How can a small protein grip a surface that mixes charged and oily groups? The site considered here, on peptidyl-tRNA hydrolase from Panagrolaimus sp. PS1159, sets lysines, arginines and glutamates beside tyrosines and leucines. Covering nonpolar groups is generally favorable, but a polar group taken out of water needs a new partner to repay the loss.

The target sequence is: MGGFISLFWPTNTPSIKEPDYNSVENEVIGGDMGASVSTVTRQSGRTHKMVFVANMELGMGKGKLAAQVGHACLGVYRFAMNSSEGKAAINSWTRRGEVKIVVKGNTTQHLSELYKKAKKLQLYAYLQLYAYLVQDAGYTQIPAGSRTVLGVFGPVEDVDQVTGDLKLL

The starting design, a 67-residue minibinder, is: PNPEEFEVYSEVARIILRAAENGREIRVKDPKNADEPGAEVKVVKDPETALEVATEFLEEAIRRYRQ

Computed backbone of the complex, before any changes:
């Protein structure tokens, strides 16, 4: 068995792009970066997405909402980058188009409940979820402390457990 | 009552059953003390265990809701 090309190009699913340095920051079980043997990396075939739940109760104008989605994106991104597993997920997502979806949430309470649900599903059932809830500082036309956008990132199937029933904005 | 925790426990039960339908192994914390340090991890490898553990989550959800 040829070990140097086939092991360096690890995929069970055909991939058109297979950057050989795409996992530099990944934490790898079994030490694939330091491995003495060229083994198939356990690259996730899982597709990732970032979903933003917009609080429709607040009546945000287009510009305000766009900025709040930006805050949620950076918040979730930075949170995920704090761990090796999160960095690997971000790298995979980045290589696959950085899919972002905006959906409708009903109220501040609804966003808070979804945030807590994401945390508990990660805690109780080990779903790979990263969540960030944007809170407005109160310098706009909305009440201080309002929850404007919830960002949720992870594998599509895990994110869908939190946001899959919500309608597109 | 804690309707928020009831919803999460019910969702975990649904995830366990879906994993079993797809032939996937899943790990979950013991529902009786999942919110405590050192909670026991249950490994769900087959449909019979999936039904048992999912039922435990639902029973615990109901018990906690009634308090």
């Amino acid at each position: 068995m040829g070990g140097f090309i086939s092991l360096f190009w690890p995929t069970n699913t055909p991939s058109i792009k297979e950057p050989d340095y795409n996992s530099v920051e990944n934490e790898v079980i079994g030490g694939d970066m330091g491995a003495s043997v060229s083994t198939v990396t356990r690259q996730s075939g899982r597709t990732h997405k970032m979903v933003f739940v917009a609080n429709m109760e607040l009546g945000m104008g287009k510009g305000k909402l766009a900025a709040q989605v930006g805050h949620a994106c950076l918040g979730v991104y930075r949170f995920a980058m704090n761990s090796s597993e999160g960095k690997a997920a971000i790298n995979s997502w980045t290589r696959r188009g950085e899919v972002k979806i905006v959906v409708k949430g009903n109220t501040t309470q609804h966003l808070s409940e979804l945030y807590k649900k994401a945390k508990k599903l990660q805690l109780y059932a080990y779903l790979q979820l990263y969540a960030y809830l944007v809170q407005d500082a109160g310098y706009t036309q909305i009440p201080a402390g309002s929850r404007t956008v919830l960002g949720v990132f992870g594998p599509v199937e895990d994110v869908d457990q939190v946001t899959g029933d919500l309608k597109l904005l | 009552p804690n309707p928020e925790e009831f919803e999460v426990y019910s969702e975990v039960a649904r995830i366990i059953l879906r994993a079993a339908e797809n032939g996937r192994e899943i790990r979950v914390k013991d529902p009786k003390n999942a919110d405590e340090p050192g909670a026991e991890v249950k490994v769900v490898k087959d449909p019979e265990t999936a039904l048992e553990v999912a039922t435990e989550f639902l029973e615990e959800a109901i018990r906690r809701y009634r308090q």

All structures and binding effects below come from computation, and only experiments could confirm them. Each round mutates the best binder so far, called the reference.

## Round 1: Glu4Asp/Arg24Met

The binder's Glu4, in helix 1, forms a salt bridge with target Lys116, and its loop residue Arg24 pairs with target Glu157. What follows from shortening the acid and making the arginine nonpolar?

The calculation disfavors the pair and finds no reliable binding pose. Disrupted charge pairing may be responsible, though neither mutation can be blamed alone.

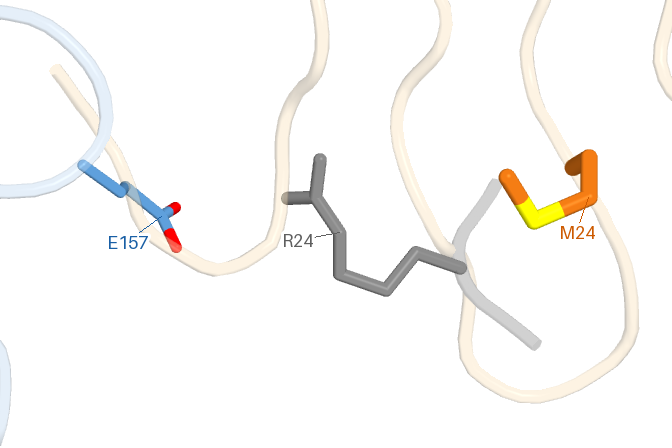
Arg24Met is overlaid on the earlier pose near target Glu157, with the old side chain gray, the new one orange and the target residue blue. These views use one predicted model apiece and draw its polar contacts as dashes; the text follows the consensus of the predictions, so the two can differ.

## Round 2: Ala34Thr

Ala34, in a binder loop, rests against target Tyr124. How does the larger threonine fare there?

It is predicted to impair binding, and the binder's placement becomes uncertain. A branched side chain bearing a hydroxyl may fit beside the ring less easily than a methyl group.

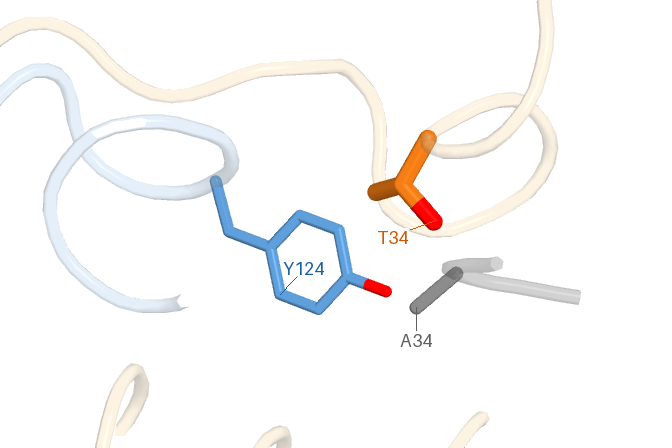
Ala34Thr is shown beside target Tyr124.

## Round 3: Val28Asp

Val28, on the binder's first strand, sits against target Ala125. What does an acid of similar size do here?

Aspartate is expected to reduce affinity, and no dependable pose emerges. Alanine's methyl group offers a carboxylate no compensation for lost water, a likely source of the penalty.

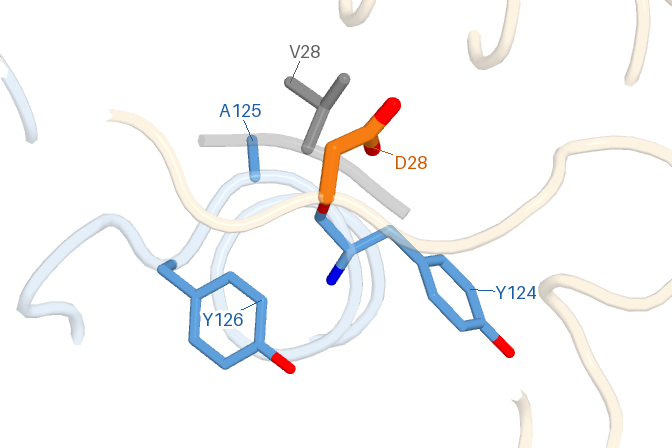
Val28Asp appears with target Tyr124, Ala125 and Tyr126.

## Round 4: Ala34Glu/Ala39Ser

The binder's Ala34 touches target Tyr124, while its Ala39 has no lasting target contact. What if both loop alanines become polar?

This variant is disfavored by the calculation, which cannot place it with confidence. Together with round 2, it suggests that position 34 prefers a small side chain, although Ala39Ser could also contribute.

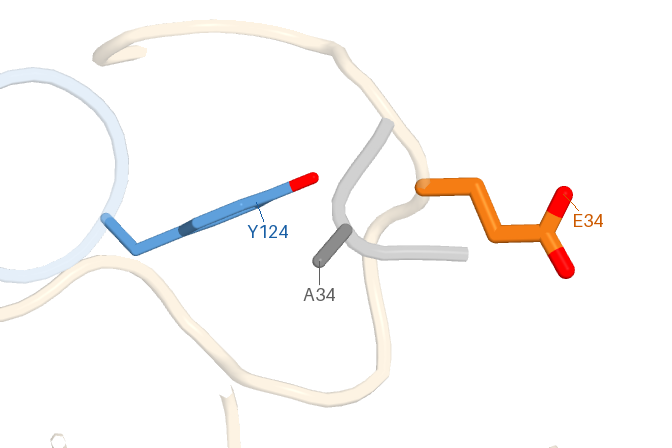
Ala34Glu is drawn next to target Tyr124.

## Round 5: Asp35Ser

The binder's loop residue Asp35 only grazes target Tyr124. Does exchanging it for a small, neutral serine matter?

The exchange is predicted to impair binding, so the starting design remains the reference. No trustworthy pose results, and the faint original contact does not explain why.

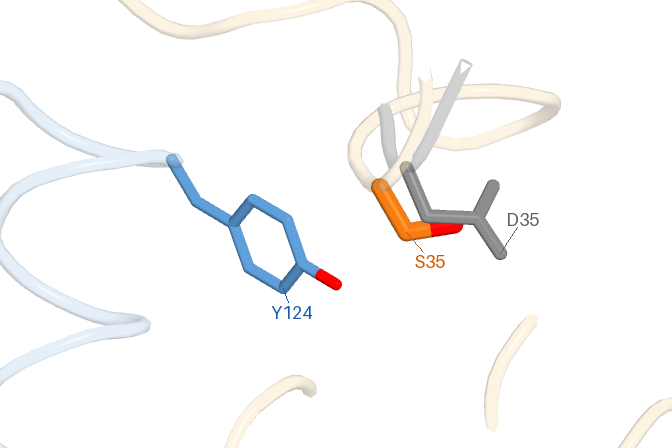
Asp35Ser is superimposed on the earlier pose, with target Tyr124.

## Round 6: Glu7Tyr

Glu7, in the binder's first helix, makes no consistent contact with the target. What comes of putting an aromatic ring there?

The calculation favors tyrosine, and Glu7Tyr enters the reference. Tyr7 has no consistent target contact either, so the contacts leave this gain unexplained.

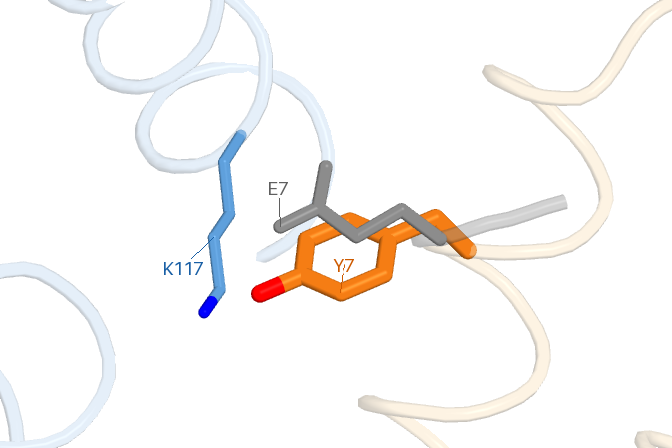
Glu7Tyr is shown with target Lys117.

## Round 7: Glu11Gln

One helical turn along, the binder's Glu11 lies against target Lys117 and forms a salt bridge with it. What happens when the side chain keeps its length but loses its charge?

Glutamine is expected to enhance affinity greatly, and it is carried forward. Gln11 hydrogen bonds to target Lys117 and Gln161, including the backbone of Gln161. Elsewhere, binder Arg14 loses a hydrogen bond to that glutamine, and binder Arg24 no longer sits near the like charge of target Arg46. An amide both donates and accepts hydrogen bonds, which probably suits these partners better than a carboxylate that only accepts them.

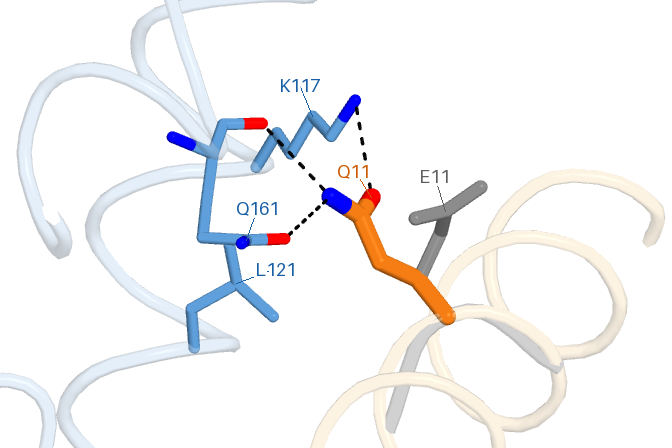
Glu11Gln is shown among target Lys117, Leu121 and Gln161, with the old binder overlaid on the new pose.

## Round 8: Arg18Val

Arg18, further along the binder's first helix, brushes target Gln161. How does a short, nonpolar valine compare?

Predicted binding is essentially unchanged, and the reference keeps arginine. The pose shifts and Val18 finds no regular partner, suggesting that the original contact contributes little.

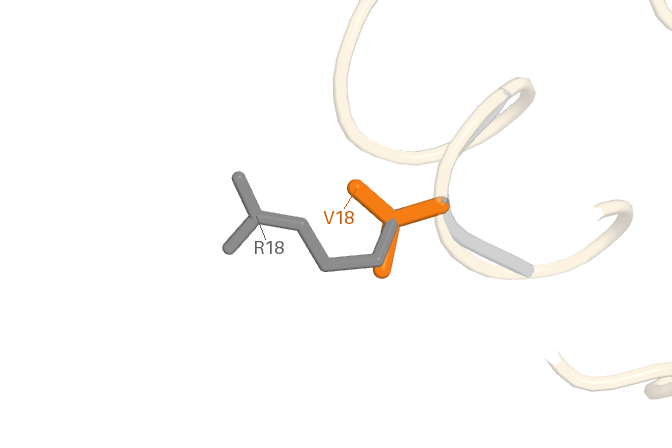
Arg18Val is shown with the old binder overlaid on the new pose and no target residue near enough to draw.

## Round 9: Ile15Phe

Ile15, in the same binder helix, nestles against target Leu127 and Gln161. What does a larger hydrophobic side chain bring?

Phenylalanine is strongly disfavored by the calculation. It keeps those neighbors and also reaches target Leu121 and Ala125, but the binder moves. Binder Tyr9 gains a hydrogen bond to target Tyr124, while binder Val8 leaves that ring. Binder Gln11 loses its bond to the target's Gln161 backbone, and binder Arg24 again approaches target Arg46. The added bulk seems to buy local contact at the expense of the wider fit.

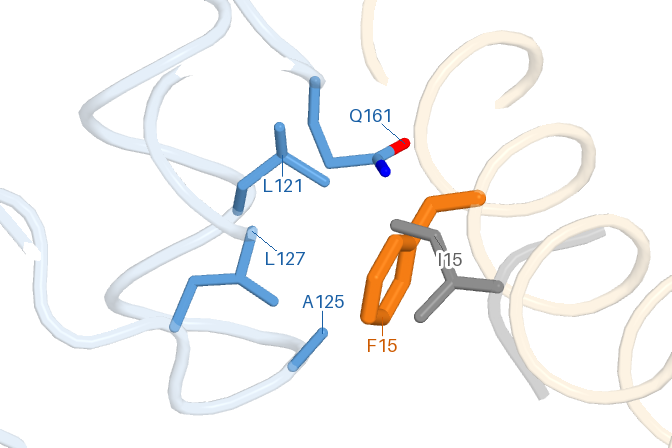
Ile15Phe appears among target Leu121, Ala125, Leu127 and Gln161.

## Round 10: Gln11Glu/Val41Leu

The binder's Gln11 hydrogen bonds to target Lys117 and Gln161, and its Val41, on strand 2, touches target Tyr126. What if the acid returns and the valine grows?

A large drop in affinity is expected, with no reliable pose. Reversing round 7 could account for much of this, leaving the effect of Val41Leu unknown.

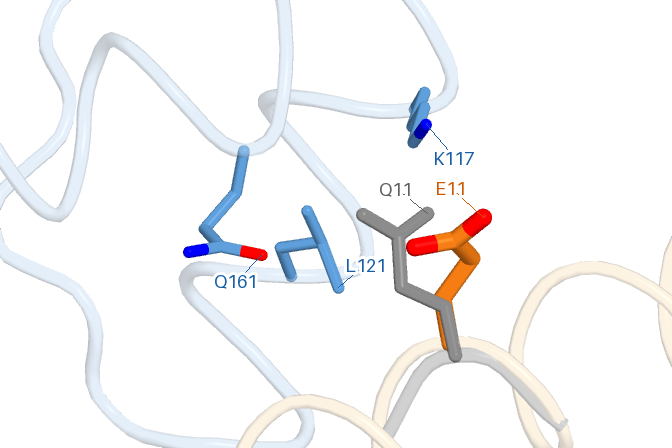
Gln11Glu is drawn with target Lys117, Leu121 and Gln161.

## Round 11: Gln11Asn/Lys29Gln

Binder Gln11 reaches target Lys117 and Gln161. Binder Lys29, on strand 1, lies against target Leu123 and Tyr126 and bonds backbone to backbone with target Tyr124. How do a shorter amide at 11 and a neutral one at 29 fare?

Together they are predicted to impair binding severely. Asn11 still bonds to target Lys117 and Gln161 and touches Leu121, but misses the Gln161 backbone. Gln29 retains the backbone pairing, bonds to the target's Leu123 backbone and contacts its Tyr124 and Tyr126. Asparagine may be too short, though the two effects cannot be separated.

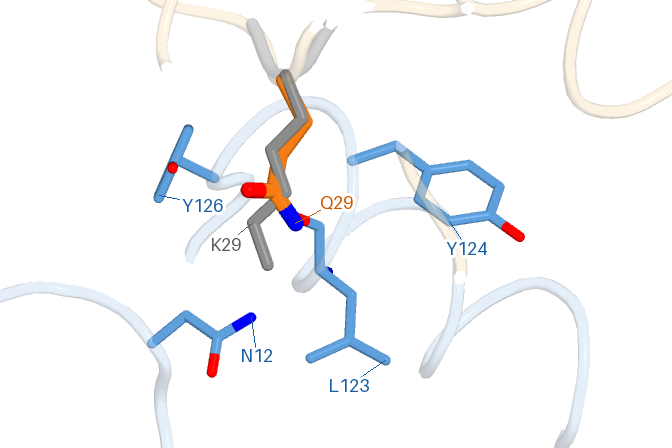
Lys29Gln is shown with target Asn12, Leu123, Tyr124 and Tyr126, the old binder overlaid on the new pose.

## Round 12: Tyr9Pro/Asp35Tyr

In the reference, the binder's helical Tyr9 and loop Asp35 both lean on target Tyr124. What results from proline at the first position and tyrosine at the second?

The calculation heavily disfavors the combination and leaves its pose unresolved. Proline lacks the backbone NH that a helix relies on and may distort helix 1, while Tyr35 could crowd the target's ring. Either or both could be responsible.

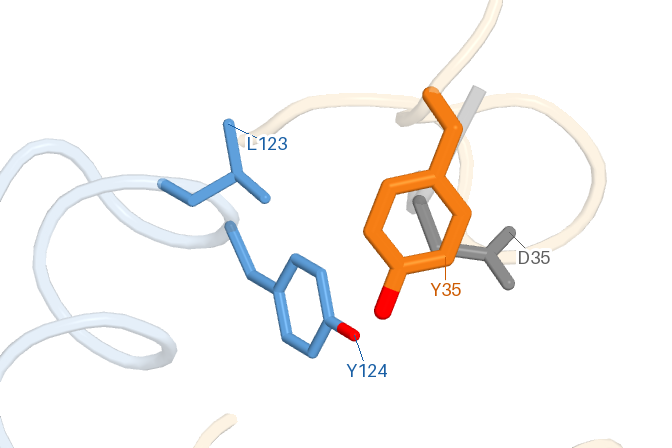
Asp35Tyr is superimposed on the earlier pose, beside target Leu123 and Tyr124.

## Round 13: Val28Phe

Binder Val28 still sits against target Ala125. What if it stays nonpolar but becomes much larger?

Phenylalanine is expected to reduce affinity sharply. The pose changes, and the ring only skims target Tyr124, Ala125 and Tyr126. It is probably too large for the space valine fills.

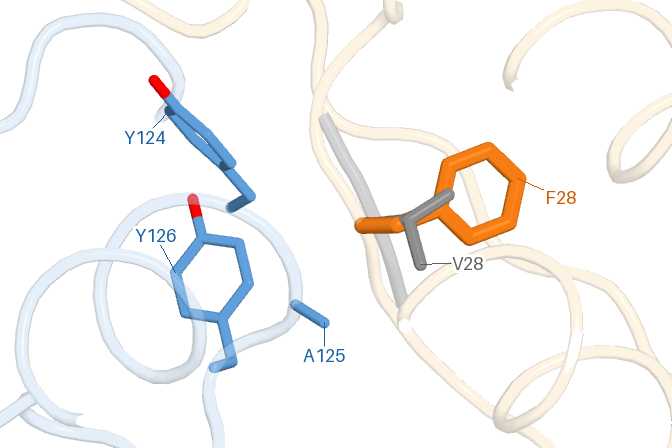
Val28Phe appears with target Tyr124, Ala125 and Tyr126, the old binder overlaid on the new pose.

## Round 14: Arg27Lys/Val28Ser

On the binder's first strand, Arg27 lies against target Tyr126 and Val28 against target Ala125. How does a different positive residue work alongside a small polar one?

Binding is predicted to be much impaired. Lys27 keeps the contact with target Tyr126, but Ser28 loses Ala125 and only brushes the target's Tyr124 and Tyr126. New contacts from binder Val12 and Asp35 to target Tyr124 do not compensate. Lost valine packing would fit rounds 3 and 13, although Arg27Lys is not tested alone.

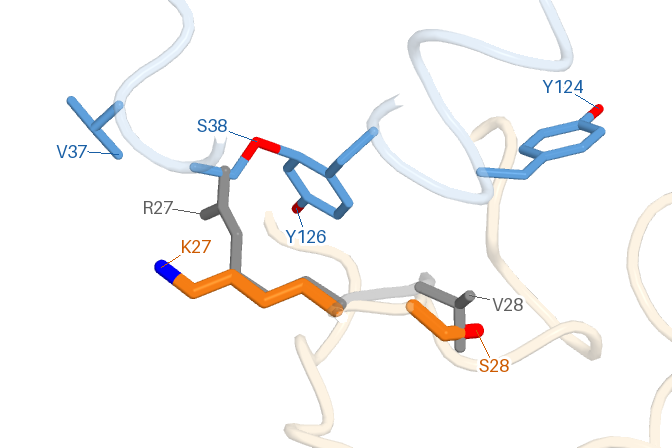
Arg27Lys/Val28Ser is shown with target Val37, Ser38, Tyr124 and Tyr126, the old binder overlaid on the new pose.

## Round 15: Tyr7Glu/Phe57Trp

Neither Tyr7 in the binder's first helix nor Phe57 in its second has a steady target partner. What happens when glutamate returns and the second ring is enlarged?

The pair is predicted to improve binding and becomes the reference. In a shifted pose, Glu7 forms a salt bridge with target Lys117, and Trp57 reaches target Tyr124. Binder Val12 also meets that ring, and binder Lys29 bonds to the target's Leu123 backbone. In exchange, binder Glu5 loses its links to target Lys120 and Tyr124, binder Val8 leaves Lys120, and binder Arg24 nears target Arg42.

The new packing and charge pairing may both help, but neither mutation is isolated. Since round 6 favors tyrosine over glutamate, the preference at position 7 may depend on its surroundings.

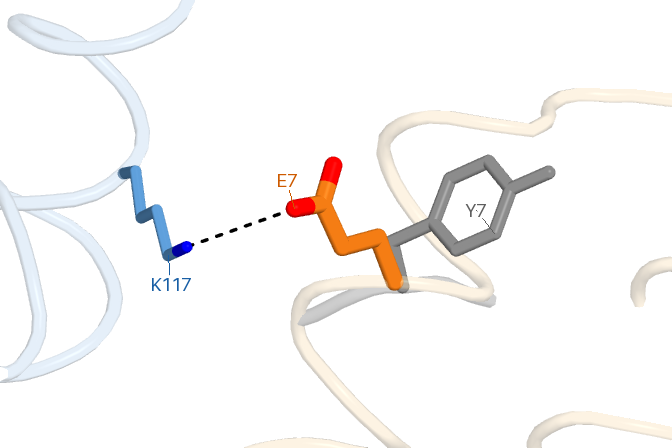
Tyr7Glu is shown beside target Lys117, with the old binder overlaid on the new pose.

## Round 16: Asp46Glu/Pro47Ala

The binder's Asp46 and Pro47, where a loop enters helix 2, have no persistent target contacts. Does altering this junction change the prediction?

The calculation has no real preference, so neither mutation is kept. Binder Arg24 moves away from target Arg42, but the new residues still do not engage the target, which probably explains the indifference.

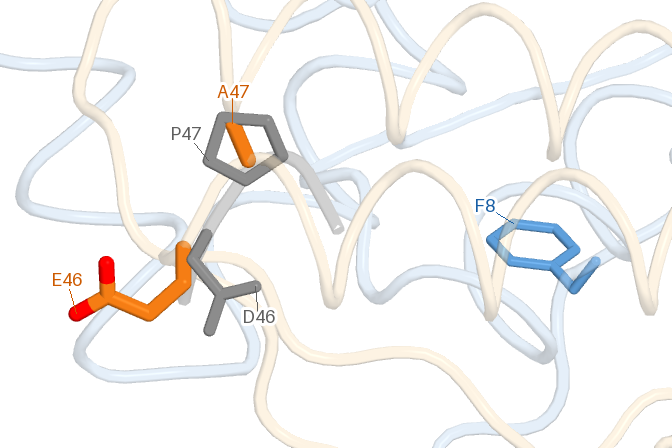
Asp46Glu/Pro47Ala is drawn with target Phe8.

## Round 17: Ala20Ile

Ala20, in the binder's first helix, also lacks a regular target partner. What does isoleucine's extra bulk do?

Expected affinity stays about level, and the reference stands. Ile20 makes no lasting contact. Binder Val8 regains target Lys120 and binder Arg24 leaves target Arg42, while binder Asp35 loses a salt bridge to Lys120, changes that may roughly cancel.

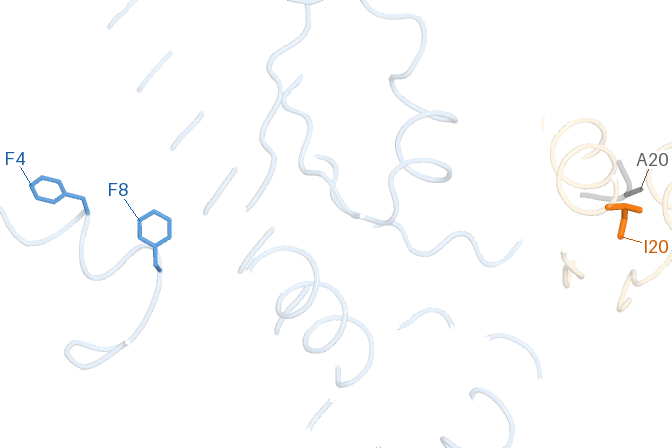
Ala20Ile appears with target Phe4 and Phe8.

## What the predictions favor

The best design comes from round 15 and is predicted to bind far better than the start. With position 7 back to glutamate, its net change is Glu11Gln/Phe57Trp.

Its sequence is: PNPEEFEVYSQVARIILRAAENGREIRVKDPKNADEPGAEVKVVKDPETALEVATEWLEEAIRRYRQ

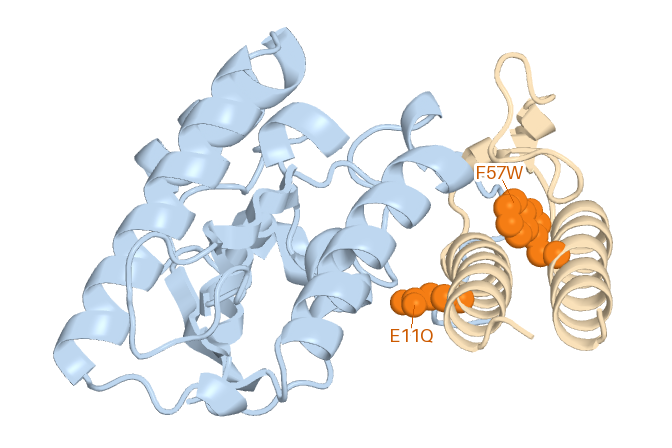
The whole final complex shows the target in pale blue and the binder in pale orange, with the Glu11Gln/Phe57Trp side chains as orange spheres.

The confidently modelled interface centers on target Tyr124, surrounded by binder Val8, Tyr9, Val12, Ala34, Asp35 and Trp57. The binder's Lys29 pairs with that tyrosine's backbone and joins its own Arg27 and Val41 in covering target Tyr126. Binder Glu7 and Asp35 supply acids for target Lys117 and Lys120.

The predictions favor glutamine at binder position 11, a neutral amide long enough to link target Lys117 with the backbone of target Gln161. They also favor closely sized nonpolar residues: isoleucine at 15 against target Leu127, valine at 28 against target Ala125, and alanine at 34 against target Tyr124. Tryptophan at 57 is supported only in combination with Glu7.

They argue against phenylalanine at binder positions 15 and 28, an acid at 11 or 28, threonine at 34 and serine at 35. Paired mutations also cast doubt on shortening Gln11 or placing proline within helix 1. On this surface, a snug fit and well-matched hydrogen bonds appear to count for more in predicted binding than added bulk or opposite charge alone.